Designing a nanobody against a biotin attachment protein

The target was a biotin attachment protein from Alphaproteobacteria, or possibly one domain of it. The site was a patch of strands and loops, with valines, prolines and a leucine bordered by mostly acidic side chains.

Target sequence: MADSVPLVVPDGLWEEDDAEAVVSAWLYEEGDCVTEGRVICELMVEKVSFDIEAPASGILKIVAKKEVSVSRGDLLAQIEA

The binder was a 120-residue nanobody, starting from this sequence: QVQLQESGGGLVQAGGSLRLSCAASGSISKSALMGWYRQAPGKQRELVAAISSRGSPFYANSVKGRFTISRDNAANTVYLQMNSLKPEDTAVYYCNVVHPLRGYRPEQYWGQGTQVTVSS

Folding the sequences together gives this model.
């Protein structure tokens, strides 16, 4: 088992392969403890907002900062147990 | 299922270089994130570098400027060029593939690991 769980941009949020999202918000800070299932990040695609939940409980290590463009599968953060 | 085969580890003197390779086979997502983790004795496994399917890299602060990650999507292979190696880079290096899923819990696959030892 890995000691950390990656948060990646989920598949299936939007249909267009070429579309990119922007990280519109992080609701927690680097190093904060987050709880599995809580919304921790918001993505914006066009004018549609998507809430992103923590995939596990642990310490948040942000990789994609606010206002960065991301595509499906891109690394958003690591959650370290 | 995804199978990962690592190569390129070994013993090198401080200041030297090594290049790791990892070939992925099986059902590989077009959006897969590929990367390298390492684990030194008595420490937790840590992310070293990752690279998206579109070629966007991430590096841990401890390796920025010294390590370069790259991938060949046609061969489903990820590489880690390690330059200016230090004794503190000594660890087992693991190849990692992450498939994004429709939920927020990604599916991860791991290689067996390859030992890198940097002597002073």

Numbering runs sequentially along each chain and follows no antibody scheme. All structures and effects here came from computer prediction, and none was confirmed by experiment.

In the starting model, the nanobody's CDR3 lay across the target's Pro6, Val8 and Pro10, while CDR1 and CDR2 met the target's Glu20, Val63, Arg72 and Leu75. Each step mutated the best nanobody so far, called the template, and was compared with it.

Step 1 introduced p.Val98Phe in CDR3, and predicted affinity was much lower. Val98 had rested against the target's Pro6 and Val8. The variant had no reliable docked structure, so one can only guess that the ring did not fit with the loop as it stood.

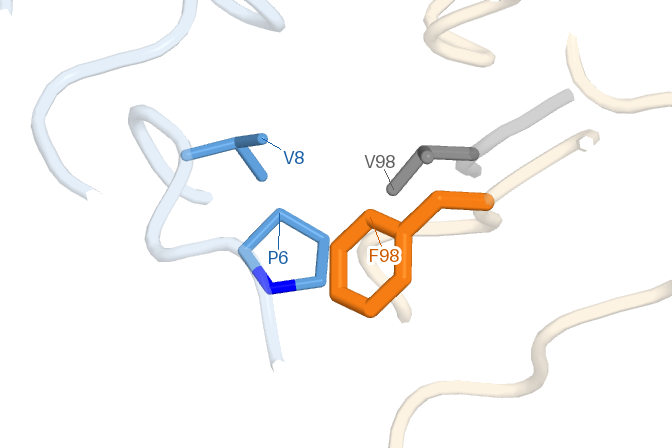
p.Val98Phe near the target's Pro6 and Val8, with the old side chain in gray, the new one in orange and target residues in blue. These views use one predicted model apiece and draw its polar contacts as dashes; the text counts only contacts that most of the models share.

Step 2 paired p.Val98Phe with p.Arg102Pro, also in CDR3, and was predicted to bind much worse. Arg102 had leaned on the target's Gly12. Again no trustworthy complex emerged, so the proline had not rescued the phenylalanine.

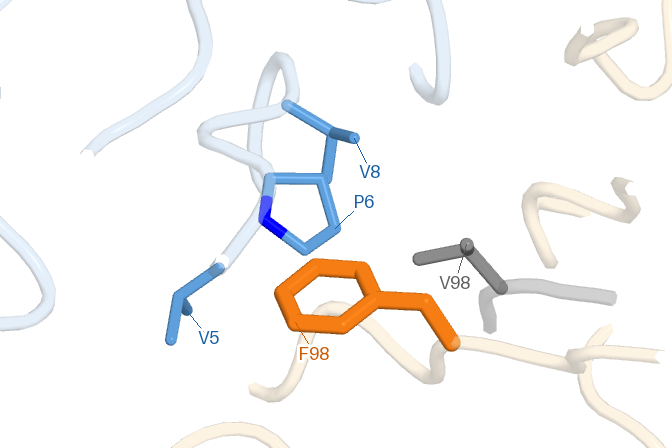
p.Val98Phe with the target's Val5, Pro6 and Val8.

In step 3, p.Gln108Lys gave a far poorer predicted binder. Gln108, late in CDR3, had touched the target's Pro6. A positive charge might seem to suit an acidic target, but this particular neighbor was nonpolar. With no dependable placement for the variant, the cause stayed uncertain.

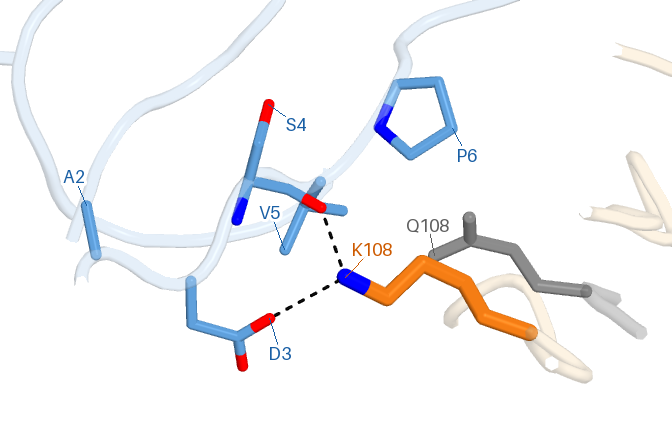
p.Gln108Lys beside the target's Ala2 through Pro6.

Step 4 tried p.Gln108Tyr, and predicted affinity was lower. The tyrosine kept the contact with the target's Pro6, hydrogen bonded to its backbone and reached Val5. Elsewhere, however, the nanobody's Pro106 moved from the target's Pro6 to Val8, and its Leu101 lost a backbone hydrogen bond to the target's Asp11. The local gain may have come at the cost of displacing the loop.

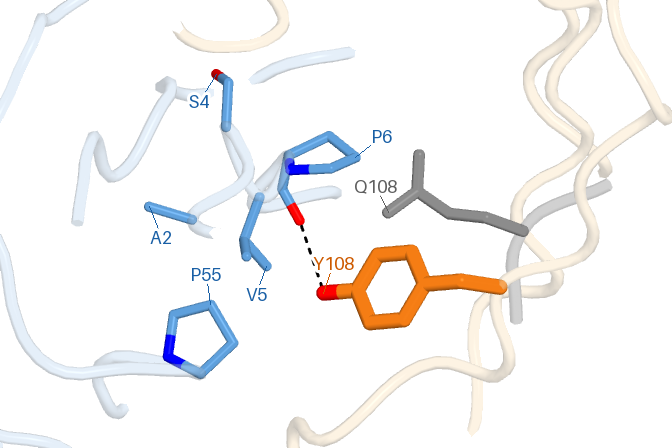
p.Gln108Tyr with the target's Val5, Pro6 and Pro55.

Step 5 combined p.Ser56Arg in CDR2 with p.Pro106Phe in CDR3, and the design was predicted to bind better. Ser56 had lacked a steady partner, whereas arginine formed salt bridges with the target's Glu20 and Asp74. Phe106 extended the proline's contact with the target's Pro6 to Val5. The nanobody's Lys30 also paired with the target's Asp17, although its Arg105 lost a salt bridge to Glu36. Both mutations made chemical sense, a cation among acids and a ring on nonpolar surface, but their contributions could not be separated. Both entered the template.

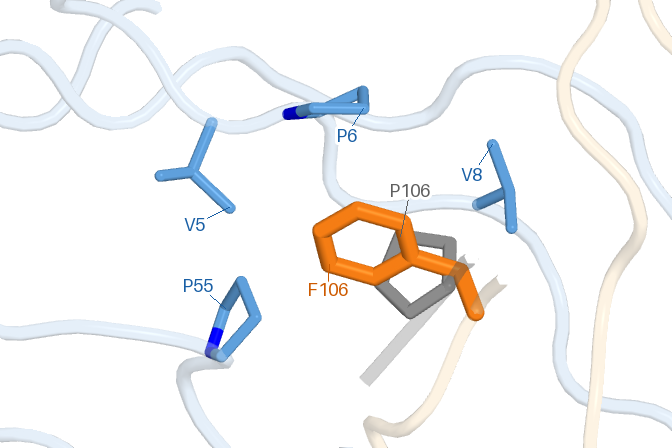
p.Pro106Phe with the target's Val5, Pro6, Val8 and Pro55.

With p.Leu101Asp and p.Tyr104Arg in CDR3, step 6 was a poorer predicted binder. Arg104 made a salt bridge with the target's Glu53 but covered less of the surface from Glu36 to Pro55 than tyrosine had. Asp101 put a negative charge near the target's Asp11, and the backbone bond to that residue passed to the nanobody's Pro100. Phe106 also came off the target's Val5 and Pro6. Charge repulsion or lost packing could have outweighed the new bridge.

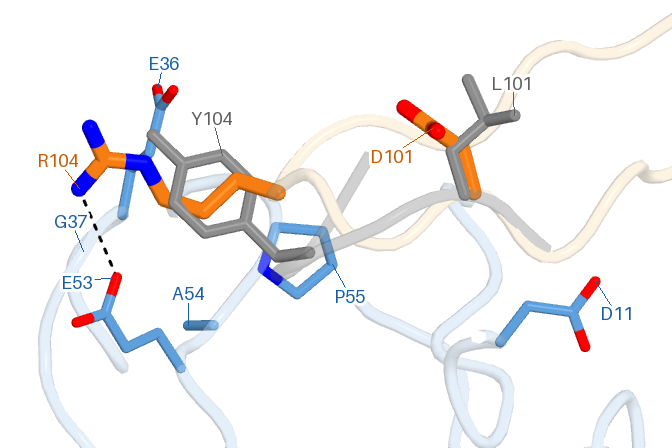
p.Tyr104Arg and p.Leu101Asp with the target's Asp11, Glu36, Glu53 and Pro55.

Step 7 made p.Ser31Tyr in CDR1 along with p.Arg102Pro, and predicted affinity fell sharply. The original residues had touched the target's Arg72 and Gly12, respectively. Added bulk or a stiffer backbone could have been responsible, but no credible complex was available to tell which.

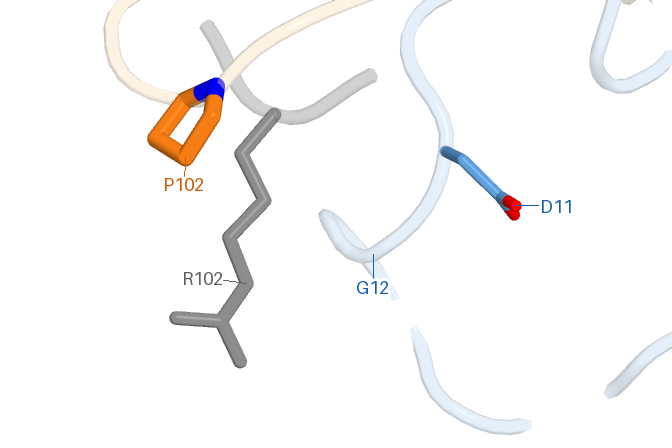
p.Arg102Pro near the target's Asp11 and Gly12.

Step 8 made p.Tyr104Gly alone, and predicted affinity was higher. This was surprising, since tyrosine had covered the target's Glu36, Gly37, Glu53, Ala54 and Pro55, while glycine merely grazed Pro10. The nanobody's Arg102 did gain contact with the target's Asp11. Perhaps a flexible residue without a side chain let CDR3 settle more comfortably. Gly104 joined the template.

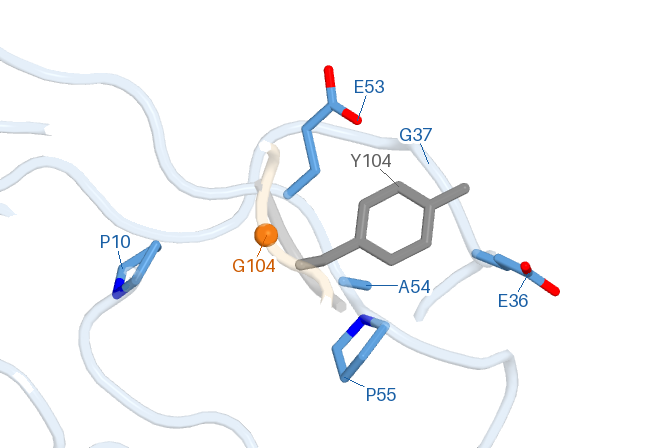
p.Tyr104Gly with the target's Pro10, Glu36, Glu53 and Pro55.

In step 9, p.Ser31Asn and p.Val98Phe together were predicted to bind much worse. Asn31 exchanged serine's contact with the target's Arg72 for a hydrogen bond to Asp11, and Phe98 met the same Pro6 and Val8 as valine had. The nanobody's Leu33 slid from the target's Leu75 toward Pro6 and Val8, and its Arg54 lost a hydrogen bond to the target's Ser71. These shifts suggested that the nanobody had been nudged out of its seat.

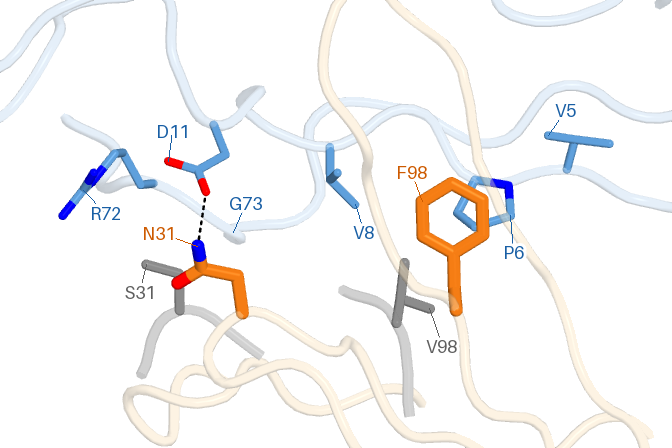
p.Val98Phe and p.Ser31Asn with the target's Pro6, Val8, Asp11 and Arg72.

Step 10, p.Val98Asp with p.Pro100Met, produced a much poorer predicted binder. Val98 had sat on the target's Pro6 and Val8, and Pro100 on its Pro10 and Gly73. The variant could not be placed with confidence. Burying a carboxylate against nonpolar residues is usually costly, though the methionine may also have contributed.

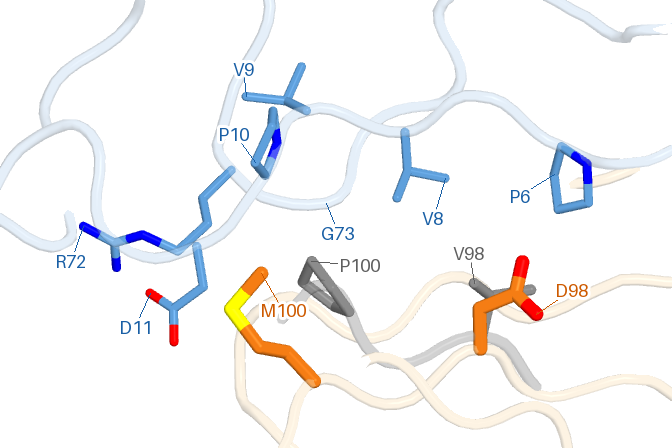
p.Pro100Met and p.Val98Asp, laid onto the template's pose, with the target's Pro6, Val8, Pro10 and Gly73.

For p.Lys30Asp in CDR1 and p.Leu101Asn, in step 11, predicted affinity was far lower. The charge reversal removed Lys30's salt bridge to the target's Asp17. Asn101 lost leucine's backbone bond to the target's Asp11, and the nanobody's Arg102 let go of Asp11 and Gly12. New hydrogen bonds from the nanobody's Ser31 and Ser52 apparently did not compensate.

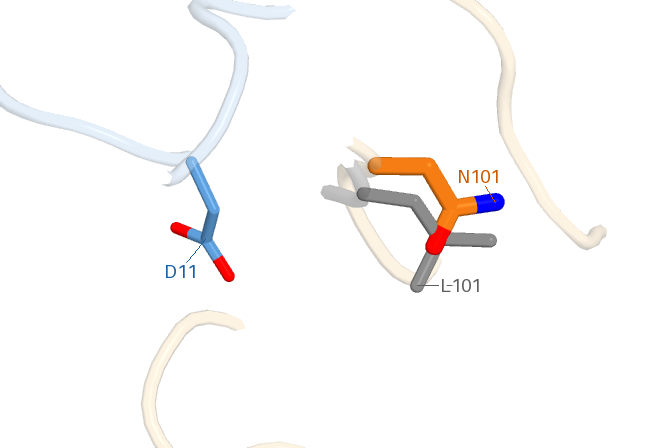
p.Leu101Asn beside the target's Asp11.

Step 12 brought p.Leu33Gly in CDR1 and p.Phe58Thr in CDR2, and was predicted to bind far worse. Both original side chains had pressed on the target's Leu75, and neither replacement did, although Thr58 still reached its Val63. Uncovering that leucine probably sacrificed useful hydrophobic burial.

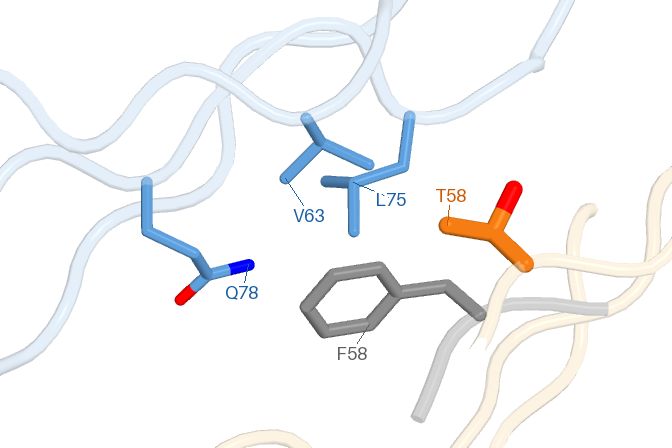
p.Phe58Thr with the target's Val63, Leu75 and Gln78.

Step 13 combined p.Pro100Ala and p.Arg102Gly, and predicted affinity dropped steeply. Alanine kept the proline's contact with the target's Pro10 but lost Gly73. Gly102 only brushed the target's Asp11, where arginine had lain against both Asp11 and Gly12. Losing a long, positive side chain beside an acidic loop was a plausible cause, though it was not tested alone.

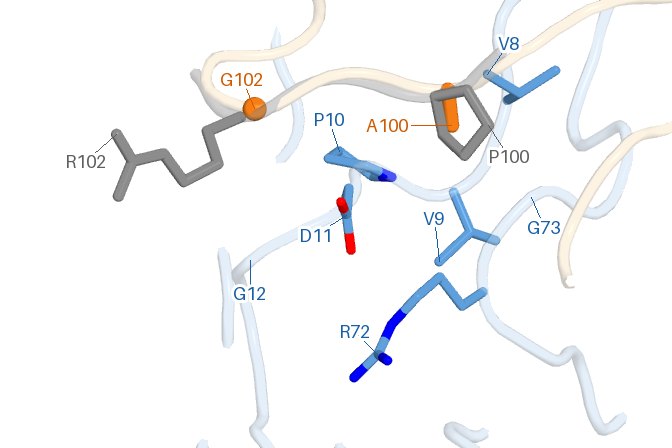
p.Pro100Ala and p.Arg102Gly with the target's Pro10, Asp11, Gly12 and Gly73.

With p.Ser53Ala in CDR2, step 14 left predicted affinity about the same. Serine had scarcely reached the target's Arg72, and alanine had no lasting partner, so the hydroxyl seemed dispensable. The template kept Ser53.

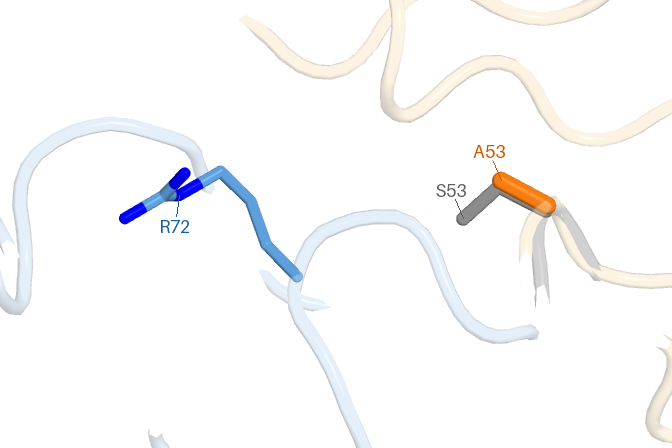
p.Ser53Ala near the target's Arg72.

Step 15 made p.Arg56Asn and p.Gly104Tyr, giving a much poorer predicted binder. Arg56 was by then only loosely touching the target's Glu20, Ser69 and Asp74, and asparagine kept just a faint contact with Asp74. Tyr104 rested on the target's Glu53, while the nanobody's Arg102 lost Asp11, reversing the gain of step 8. That pointed to the tyrosine as part of the cost, perhaps alongside the missing positive charge.

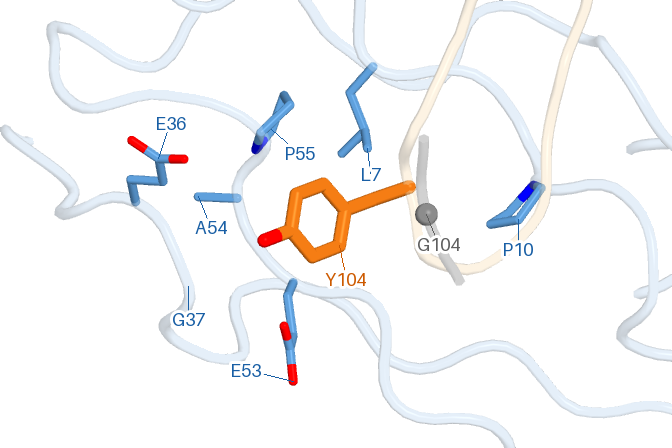
p.Gly104Tyr with the target's Pro10, Glu36, Glu53 and Pro55.

In step 16, p.Phe58Asp and p.Phe106Pro were predicted to bind much worse. Asp58 stayed on the target's Val63 but left Leu75, and Pro106 stayed on the target's Pro6 but left Val5. Each mutation took an aromatic ring off nonpolar surface, and the aspartate added an acid facing an acidic target, so either could have hurt.

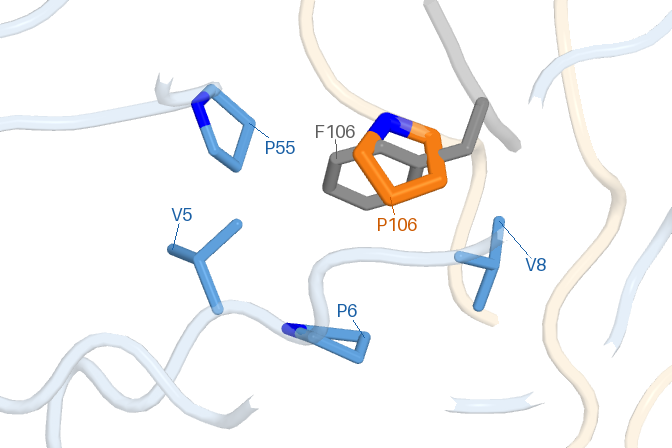
p.Phe106Pro with the target's Val5, Pro6, Val8 and Pro55.

Step 17 joined p.Val98Phe to p.Pro100Gly, and the result was a better predicted binder. Phe98 spanned the target's Val5 as well as Pro6 and Val8. Gly100 gave up the proline's packing on the target's Pro10 and Gly73 and took over the backbone bond to Asp11 from the nanobody's Leu101. The nanobody's Leu33 gained the target's Val8, and its Ser52 hydrogen bonded to Asp74. Every earlier Phe98 variant had kept Pro100 and fared badly, so the glycine may have given the loop the freedom to seat the ring. Both mutations were carried forward.

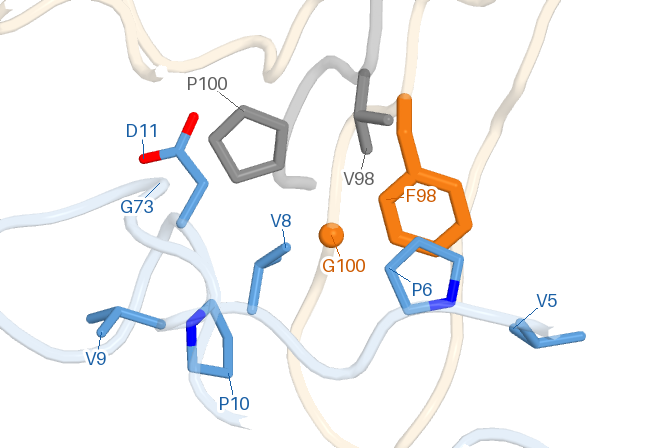
p.Pro100Gly and p.Val98Phe with the target's Val5, Pro6, Val8, Pro10 and Asp11.

Step 18 made p.Phe98Val and p.Gly104Ser, and predicted affinity was much lower. Valine no longer reached the target's Val5, and the nanobody's Leu33 and Ser52 lost their new contacts. Ser104 hydrogen bonded to the backbone of the target's Glu53, and the nanobody's Arg54 regained bonds to Glu20 and Ser71, evidently without making up the difference. The result fitted a role for Phe98, for Gly104 or for both.

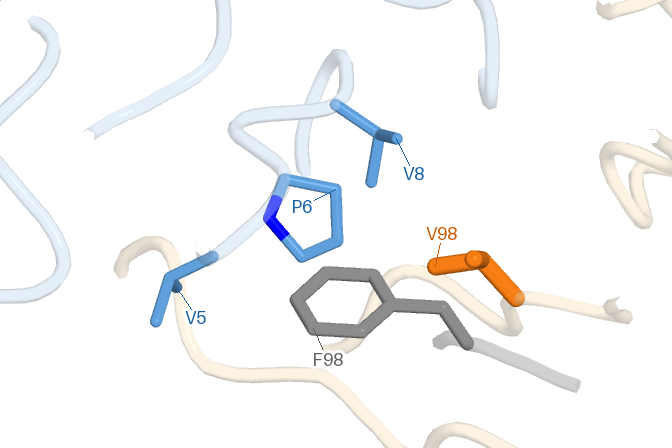
p.Phe98Val with the target's Val5, Pro6 and Val8.

In step 19, p.Arg54His in CDR2 was predicted to bind about equally well. Arginine had only skimmed the target's Asp17, Asp18, Glu20 and Ser71. Histidine settled on Ser71 and hydrogen bonded to the backbone of the target's Arg72, perhaps an even trade for a loosely held charge. The template kept Arg54.

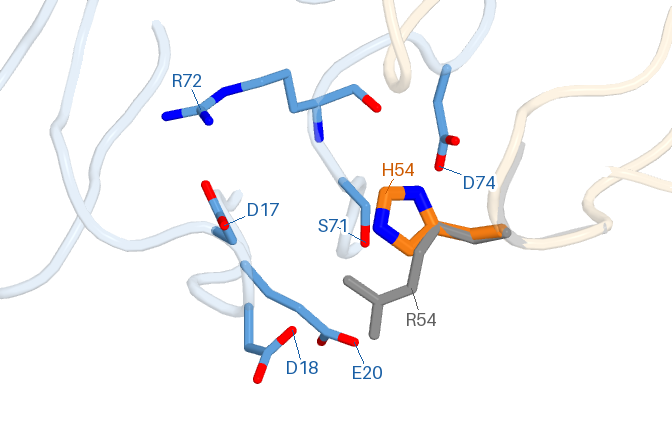
p.Arg54His with the target's Asp17, Glu20, Ser71 and Arg72.

The best design overall was therefore the template from step 17, carrying p.Ser56Arg, p.Val98Phe, p.Pro100Gly, p.Tyr104Gly and p.Pro106Phe. It was predicted to bind far better than the starting nanobody, with a confidently modelled interface.

Final sequence: QVQLQESGGGLVQAGGSLRLSCAASGSISKSALMGWYRQAPGKQRELVAAISSRGRPFYANSVKGRFTISRDNAANTVYLQMNSLKPEDTAVYYCNVFHGLRGGRFEQYWGQGTQVTVSS

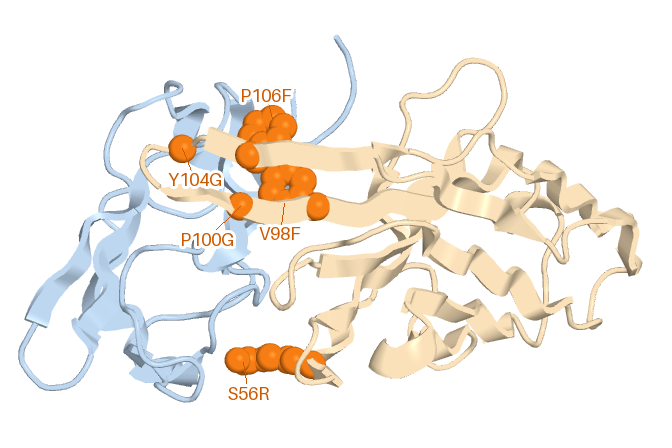
The whole final complex, with the target in pale blue, the nanobody in pale orange and side chains that differ from the start as orange spheres.

The predictions favored hydrophobic cover on two parts of this target. In the final model, the nanobody's Phe98 lay over the target's Val5, Pro6 and Val8, with Phe106 on Val5 and Pro55. The nanobody's Leu33 and Phe58 shared the target's Leu75, reaching Val8 and Val63, respectively. Glycines at CDR3 positions 100 and 104 accompanied this packing, and phenylalanine at 98 was favored only together with Gly100.

Around that core, the predictions favored positive and hydrogen-bonding groups facing the target's acids. The nanobody's Lys30 paired with Asp17, its framework Arg45 with Asp3, and its Arg56 and Ser52 with Asp74. Its His99 and the backbone of Gly100 held the target's Asp11, with Arg102 alongside on Gly12 and Leu13. Nanobody positions 53 and 54 tolerated the replacements tried.

The predictions disfavored lysine or tyrosine at nanobody position 108 and tyrosine at 104. They also went against every design that introduced aspartate at 30, 58, 98 or 101, shrank Leu33 or Phe58, or replaced Ser31 or Arg102, although those mutations all came in pairs and share the blame with their partners.